Substitutions in a minibinder against a Streptomyces DUF5753 protein

The target is a DUF5753 domain-containing protein from an unclassified Streptomyces.

Target sequence: MAELEHKASYIRAIQMLIIPGVFQTESYARAIIRSGITDLPTNELNARVEHRTRRRDIFDRPRPTPFEAFIHEAALRMRYCDPETMRAQLAFLHEVSTWPSVTIRIIPFTRQITGSVHSTLYAGAEIPALDTVQLDSAFDAGFLDAEAQLARYRALLDSIESISLDTEESAQFIQHIAQEM

Starting minibinder sequence: MIKKDLGEGIKQTQLLEKDSLKVETTFERGLTVSYFIKREGNEAYVALDIEVKGGKFNLKFIRKKAERIARLDARKYFGVEVKKVFFKLREIPN

Co-folded model of the target and the binder:
Amino acid sequence: MAELEHKASYIRAIQMLIIPGVFQTESYARAIIRSGITDLPTNELNARVEHRTRRRDIFDRPRPTPFEAFIHEAALRMRYCDPETMRAQLAFLHEVSTWPSVTIRIIPFTRQITGSVHSTLYAGAEIPALDTVQLDSAFDAGFLDAEAQLARYRALLDSIESISLDTEESAQFIQHIAQEM
Amino acid sequence: MIKKDLGEGIKQTQLLEKDSLKVETTFERGLTVSYFIKREGNEAYVALDIEVKGGKFNLKFIRKKAERIARLDARKYFGVEVKKVFFKLREIPN
């Protein structure tokens, strides 16, 4: 995950159920990791959290990686942690939406989605034929490199974009949900 | 030998033999990516060559993609896993 984000010319991502890892606060990340692995030693948990937070280094360099994230409303509402931790996570996500290299657009529950949509990371290269898609599943990560597969995921991203709120609407949506907690 | 046009300015040649496969793809902006797969017993070996004439590319990104594709081809055509990839890079300055 972090290796693709560091090497790509641009990223377009779809996240249906969790906040993108690169935008997670430490407390939110702890909750996500702990929900998957109970009884993890504290030093191992801290190392995994630090690894996730260091991924934001791609935004602190002279040419920050352009990053467009489509985040479903479900990810903003899912109860992985207590409300205080979730409020802080959503406040940080709102702040990130103002970064020049970051575009965050929300997919609301009121929009119809056709077909199966999974968490998807589309990593763009200097030439479209060199692009790569990474798919996350519960048990493994897959890479899709062939042009026919790339073309299908470009079409999926365009479809998702067409049903997503614009950036201003998305920022207001995130704040609204944070205030409801 | 099979020649494929994979889009504007991208040409690919493929030569498949009983125990080997060579694929060469020429991209725009002076990039050529070639891999040669040789099956030996229940394993495969890959020689991966990248040549760049004047263009600026993220070579680590391209190398990893080419390795993934070569491993898929070793499985598809020979039913074996790749044991080792030998990598060579040639950069020709502008």
């Amino acid at each position: 995950m972090a290796e693709l984000e560091h090497k790509a010319s641009y990223i377009r991502a779809i996240q249906m159920l969790i906040i993108p890892g690169v935008f997670q606060t430490e407390s939110y990340a702890r909750a996500i990791i702990r929900s998957g692995i109970t009884d993890l030693p504290t030093n191992e948990l801290n190392a995994r959290v630090e690894h996730r937070t260091r991924r934001r280094d791609i935004f602190d360099r002279p040419r920050p990686t352009p990053f467009e994230a489509f985040i479903h409303e479900a990810a903003l509402r899912m109860r992985y942690c207590d409300p205080e931790t979730m409020r802080a996570q959503l406040a940080f996500l709102h702040e990130v939406s103002t970064w020049p290299s970051v575009t965050i657009r929300i997919i609301p529950f009121t929009r119809q989605i056709t077909g199966s949509v999974h968490s998807t990371l589309y990593a763009g290269a200097e030439i479209p034929a060199l692009d790569t898609v990474q798919l996350d599943s519960a048990f493994d990560a897959g890479f899709l490199d062939a042009e026919a597969q790339l073309a299908r995921y470009r079409a999926l991203l365009d479809s998702i974009e067409s049903i997503s709120l614009d950036t201003e609407e998305s920022a207001q949506f995130i704040q609204h949900i944070a205030q409801e907690m | 030998m099979i020649k494929k046009d994979l889009g504007e300015g991208i040409k690919q040649t493929q030569l498949l033999e009983k125990d080997s496969l060579k694929v060469e793809t020429t991209f725009e902006r002076g990039l050529t990516v070639s891999y040669f797969i040789k099956r030996e017993g229940n394993e495969a070996y890959v020689a991966l060559d990248i040549e760049v004439k004047g263009g600026k590319f993220n070579l680590k990104f391209i190398r990893k993609k080419a390795e993934r594709i070569a491993r898929l081809d070793a499985r598809k055509y020979f039913g074996v896993e790749v044991k080792k990839v030998f990598f060579k890079l040639r950069e020709i300055p502008n």

All structures and outcomes described here are computed predictions, and binding has not been measured.

1. The first variant is R29S+I69V+Y77F. In the starting binder, loop residue Arg29 hydrogen-bonds to the backbone of target Glu126; on the binder's helix, Ile69 rests against target Asp145 and Tyr77 has no steady contact. The modelled interface deteriorates sharply, with no reliable placement of the binder. Shortening two contacting side chains may be responsible. The starting design remains the current lead.

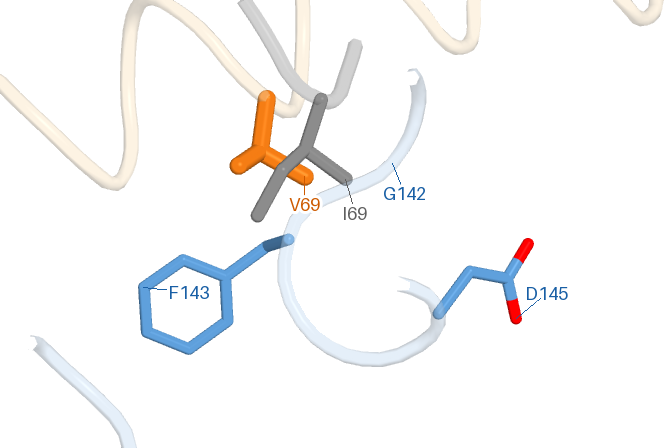
Binder substitution I69V beside target Gly142, Phe143 and Asp145, with the old side chain gray, the new one orange and target residues blue. Each close-up shows one of several predicted models, with close polar atoms joined by dashes; the text follows the consensus of the predictions, so the two can differ.

2. Q12L+F57L changes a strand glutamine with no steady contact and a loop phenylalanine that lies against target Glu126, Ile127 and Leu130. The modelled interface deteriorates, and the binder's position becomes uncertain. Leucine is still hydrophobic, but probably covers this patch less fully than the ring does.

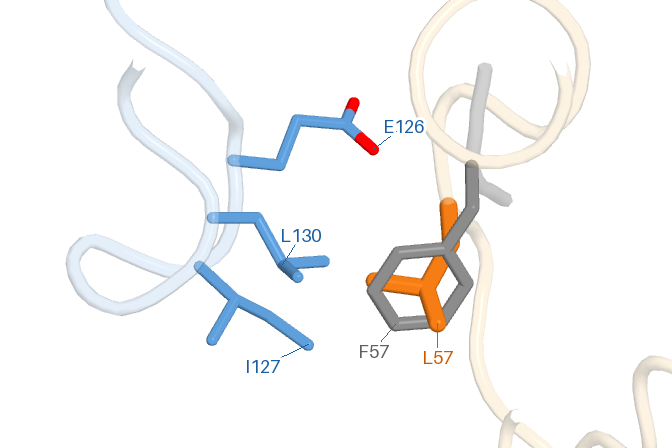
Binder substitution F57L with target Glu126, Ile127 and Leu130.

3. K60W+K65I replaces two helix lysines. Binder Lys60 only grazes target Lys7, whereas Lys65 hydrogen-bonds to the target backbone at Ala129, Asp131 and Asp145. The modelled interface deteriorates severely, leaving no dependable pose. Isoleucine's side chain cannot donate hydrogen bonds, a likely cost, although the bulky tryptophan may contribute.

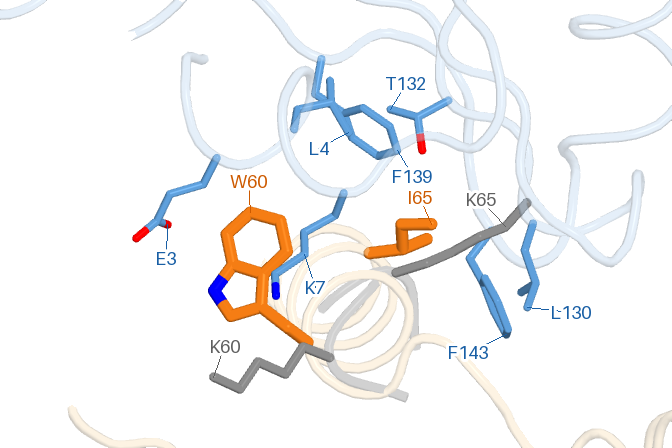
Binder substitutions K60W+K65I among target residues including Lys7, Leu130 and Thr132.

4. L31F+K56Y+N58D alters a strand and a loop. Binder Leu31 touches target Leu130, Lys56 brushes target Glu126, and Asn58 hydrogen-bonds to target Glu126 and the backbone of target Lys7. The modelled interface deteriorates greatly, and no clear docking emerges. Aspartate lacks asparagine's donor amide, which could matter as much as crowding by the new rings.

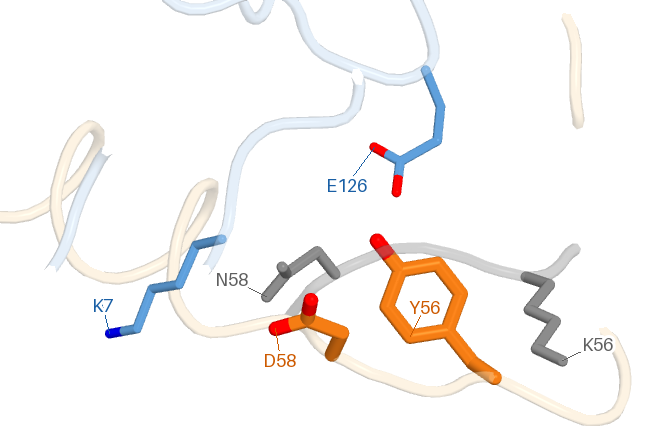
Binder substitutions K56Y+N58D, overlaid on the lead's pose, with target Lys7 and Glu126.

5. In E28Y+I69D, the residues replaced are strand Glu28, which lies against target Ile127, and helix Ile69, against target Asp145. Here the modelled interface deteriorates sharply, and the new contacts cannot be trusted. One plausible cause is repulsion between the introduced aspartate and target Asp145.

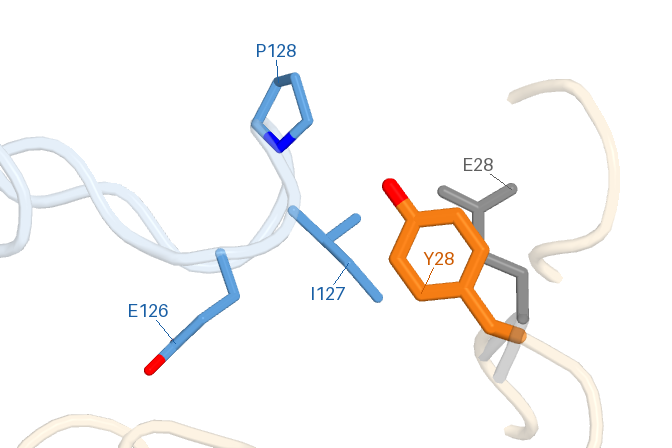
Binder substitution E28Y, overlaid on the lead's pose, with target Glu126, Ile127 and Pro128.

6. R29Y+L31V exchanges the arginine bonded to the backbone of target Glu126 and the leucine touching target Leu130. The modelled interface deteriorates markedly, with the binder's placement unresolved. Tyrosine may not reproduce the arginine's hydrogen bond, and valine may be too short to reach the target leucine.

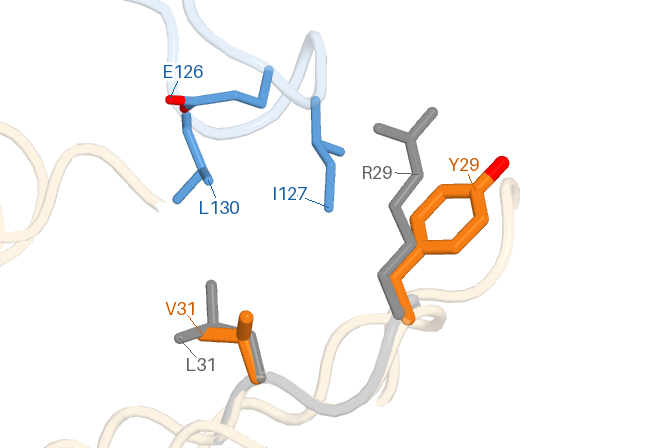
Binder substitutions R29Y+L31V, overlaid on the lead's pose, with target Glu126, Ile127 and Leu130.

7. K56R+N58H+R68V changes the loop facing target Lys7 and Glu126, together with helix Arg68. This arginine hydrogen-bonds to target Thr132, lies against target Phe143 and forms a salt bridge with target Asp145. The modelled interface deteriorates severely and yields no credible pose. Valine can supply neither polar interaction, and histidine may fit the loop poorly.

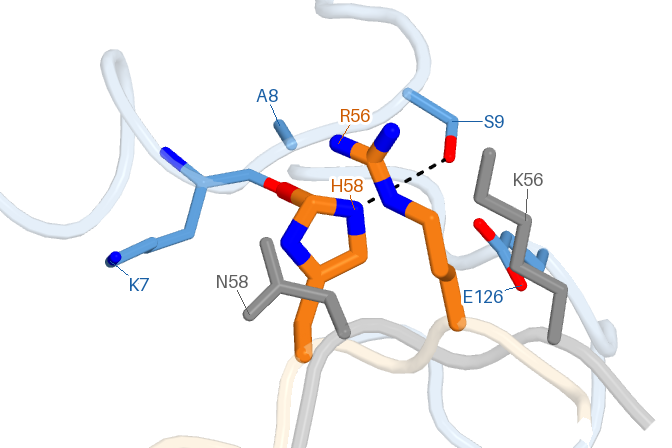
Binder substitutions K56R+N58H with target Lys7, Ala8, Ser9 and Glu126.

8. R29P+K60R+R68M replaces the arginine bonded to target Glu126, the lysine grazing target Lys7 and the arginine paired with target Asp145. The modelled interface deteriorates, with no settled placement. Neither proline nor methionine offers arginine's charge or hydrogen-bond donors, which may explain the decline.

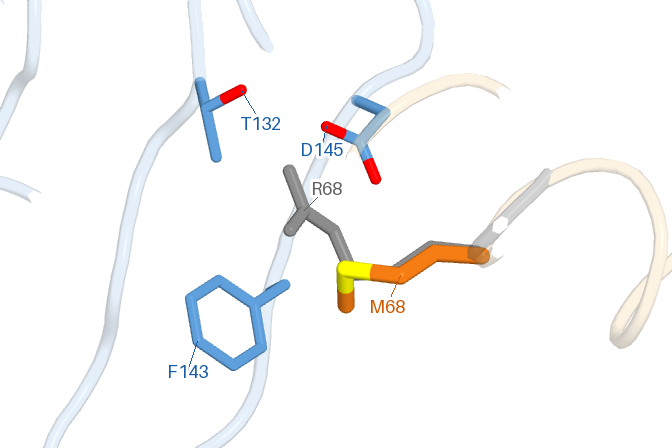
Binder substitution R68M, overlaid on the lead's pose, with target Thr132, Phe143 and Asp145.

9. E28P+I62V+K64E changes strand Glu28, which touches target Ile127, and two helix residues: Ile62, against target Leu130, and Lys64, just reaching target Glu3. The modelled interface improves greatly. Binder Glu64 forms a salt bridge with target Lys7, Pro28 keeps the contact with target Ile127, and Val62 only grazes target Leu130; binder Phe27 loses target Ala129. The charge reversal is an attractive explanation, though proline may also stiffen the backbone, and neither is tested alone. This variant becomes the current lead.

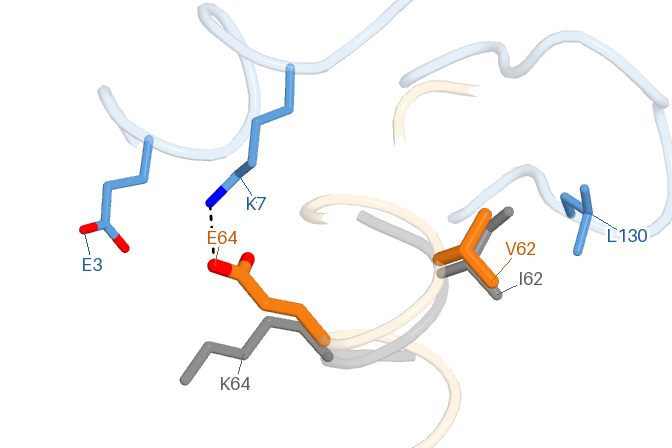
Binder substitutions I62V+K64E with target Glu3, Lys7 and Leu130.

10. K60Y+F61E alters adjacent helix residues. In the current lead, Lys60 lies against target Lys7, while Phe61 nestles among target Leu4, Lys7, Ala8, Ala123, Ala125, Asp131 and Thr132. The modelled interface deteriorates sharply, and docking becomes unreliable. Burying a carboxylate in this largely nonpolar pocket is probably costly.

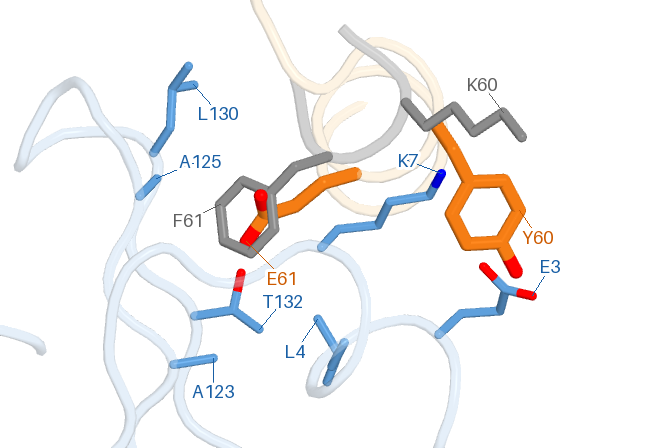
Binder substitutions K60Y+F61E with target residues including Leu4, Lys7, Ala123 and Ala125.

11. L16K+E43K+K56N involves two strand residues without steady contacts and the loop lysine that brushes target Glu126. The modelled interface is essentially unchanged. Binder Asn56 is as marginal as its predecessor, and neither new lysine engages the target, suggesting that these sites are peripheral. The substitutions are not carried forward.

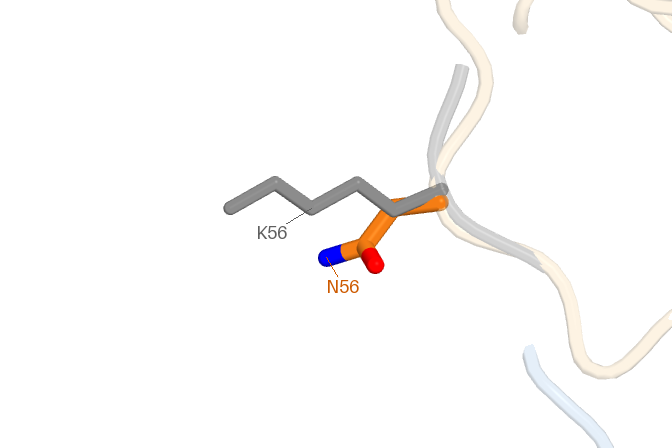
Binder substitution K56N, with no target residue near enough to draw.

12. I10M+K60L+R68N replaces a strand isoleucine skimming target Ala129, the lysine against target Lys7, and the arginine engaging target Thr132, Phe143 and Asp145. A large deterioration of the modelled interface follows, without a trustworthy pose. Asparagine, short and neutral, probably cannot stand in for arginine, although the other substitutions may share responsibility.

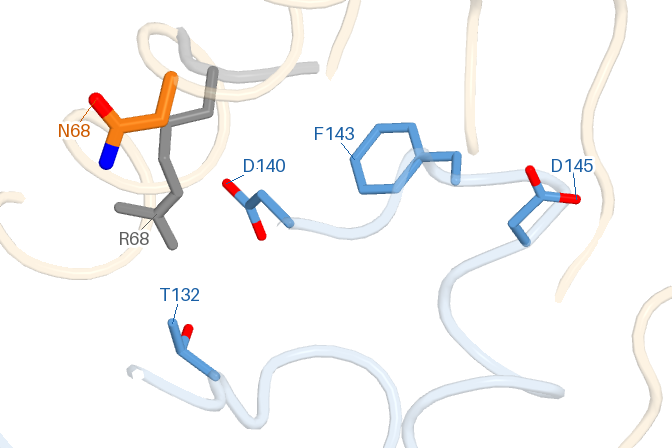
Binder substitution R68N with target Thr132, Asp140, Phe143 and Asp145.

13. K22L+F27L changes two strand residues: Lys22 has no steady contact, and Phe27 touches target Leu130. The modelled interface deteriorates. Yet binder Leu27 still meets target Leu130, as binder Val62 now does, and Leu22 stays uninvolved. The contacts do not explain this result.

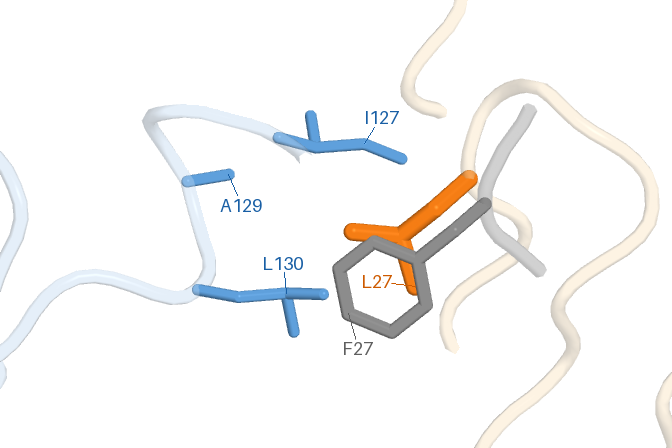
Binder substitution F27L with target Ile127, Ala129 and Leu130.

14. I10V+A66F trims the strand residue skimming target Ala129 and enlarges a helix alanine with no steady contact. The modelled interface improves. Binder Val10 and Phe66 only graze target Ala129 and Leu130, respectively. Elsewhere, binder Phe27 regains target Ala129, Val62 settles against target Leu130, and Lys65 gains a salt bridge with target Asp145 while losing its hydrogen bond to target Ala129. The benefit may therefore come indirectly, through repacking of neighbours. Both substitutions join the current lead.

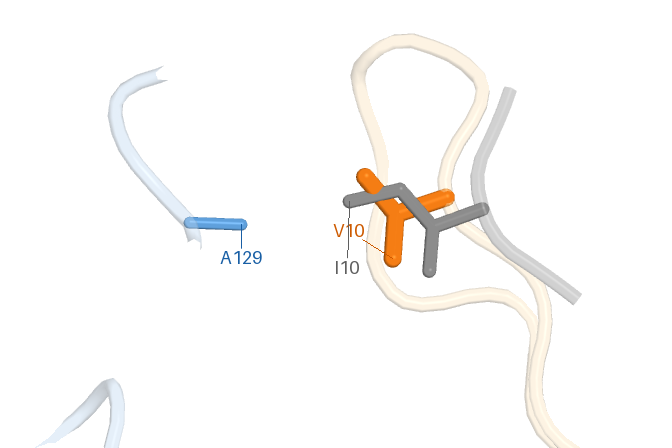
Binder substitution I10V with target Ala129.

15. T13I+V82P alters a strand and a loop at sites with no steady target contact. The modelled interface holds about level. Neither new residue engages the target, although binder Phe61 picks up a contact with target Asp131. The current lead stays as it is.

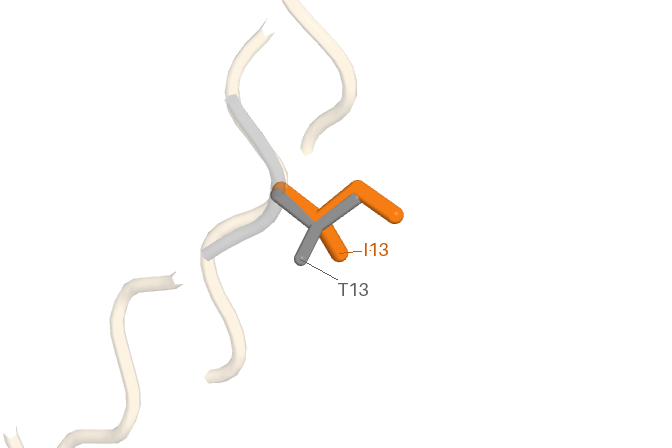
Binder substitution T13I, with no target residue near enough to draw.

16. F27I+F66Y+R68M changes the ring against target Ala129 and Leu130, the ring grazing target Leu130, and the arginine bonded to target Thr132 and Asp145. The modelled interface deteriorates greatly. Binder Ile27 retains only target Leu130, Tyr66 hydrogen-bonds to target Glu147, and Met68 touches target Leu4 and Phe143 without polar bonds. Binder Pro28 loses target Ile127, while Arg29 and Phe57 lose target Glu126. The binder appears to shift, and new contacts, including a salt bridge from its Glu8 to target Arg154, evidently do not compensate.

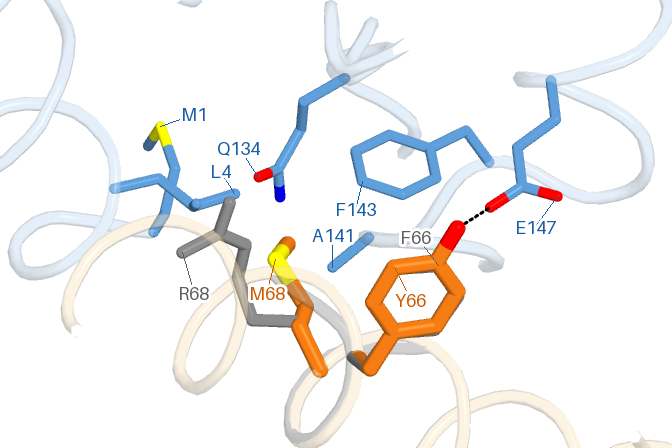
Binder substitutions F66Y+R68M, with the lead overlaid on the variant's pose, near target Leu4, Phe143 and Glu147.

17. K60W+I69E replaces the helix residues lying against target Lys7 and Asp145, respectively. The modelled interface deteriorates severely, leaving the pose undetermined. As in variant 5, an acid at binder position 69 may repel target Asp145, but the tryptophan, also present in variant 3, cannot be ruled out.

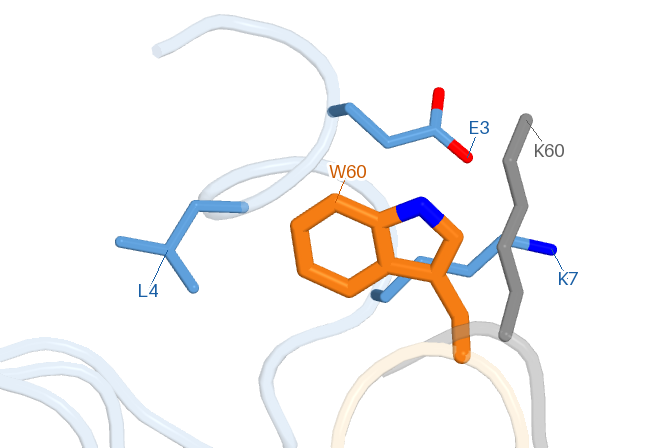
Binder substitution K60W with target Glu3, Leu4 and Lys7.

18. V10E+E64F exchanges the valine grazing target Ala129 and the glutamate paired with target Lys7. The modelled interface deteriorates sharply. Binder Phe64 lies against target Glu3, Leu4 and Lys7 but forms no salt bridge, Glu10 sits near target Glu147, and Phe61 loses target Leu4. The lost ion pair and the repulsion between glutamates probably both contribute.

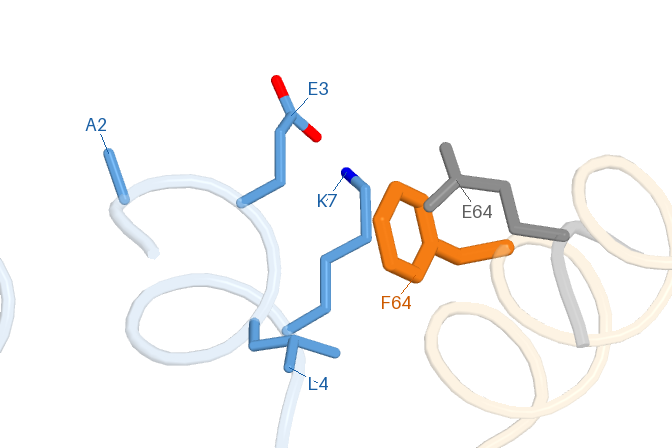
Binder substitution E64F with target Ala2, Glu3, Leu4 and Lys7.

The best design overall is variant 14, which carries I10V+E28P+I62V+K64E+A66F. Its interface is confidently predicted and greatly improved over that of the start.

Final sequence: MIKKDLGEGVKQTQLLEKDSLKVETTFPRGLTVSYFIKREGNEAYVALDIEVKGGKFNLKFVREKFERIARLDARKYFGVEVKKVFFKLREIPN

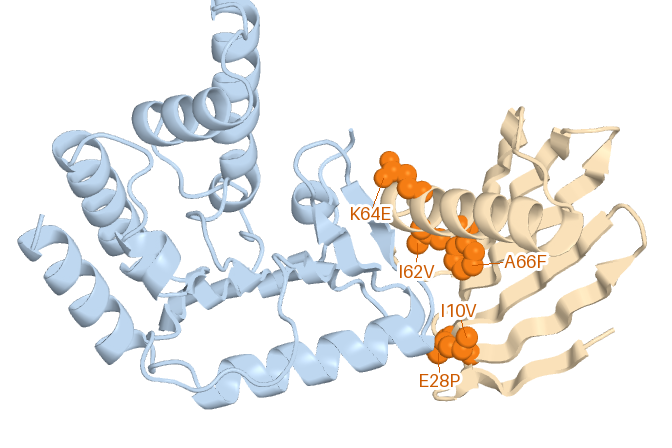
The whole final complex, with the target pale blue, the binder pale orange and side chains that differ from the start as orange spheres.

Against this target, the predictions favor a binder that covers two hydrophobic areas. Binder Phe61 fills the pocket around target Leu4, Ala8, Ala123 and Ala125. Binder Phe27, Pro28, Leu31, Phe57 and Val62 cover target Ile127, Ala129 and Leu130, with aromatic rings apparently preferred at 27 and 57. Binder Val10 and Phe66 are favored as a pair at the edge of this patch.

Around these areas, the predictions favor matched charges and hydrogen-bond donors. An acid at binder position 64 pairs with target Lys7, while the long, basic Lys65 and Arg68 engage target Asp145, with nonpolar Ile69 alongside. Binder Arg29 and Asn58 bond to the target backbone at Glu126 and Lys7, respectively.

The predictions disfavor acids at binder positions 10, 61 and 69, large aromatics at 60, and replacement of those polar anchors. Because every variant combines substitutions, each of these single-position preferences remains an inference.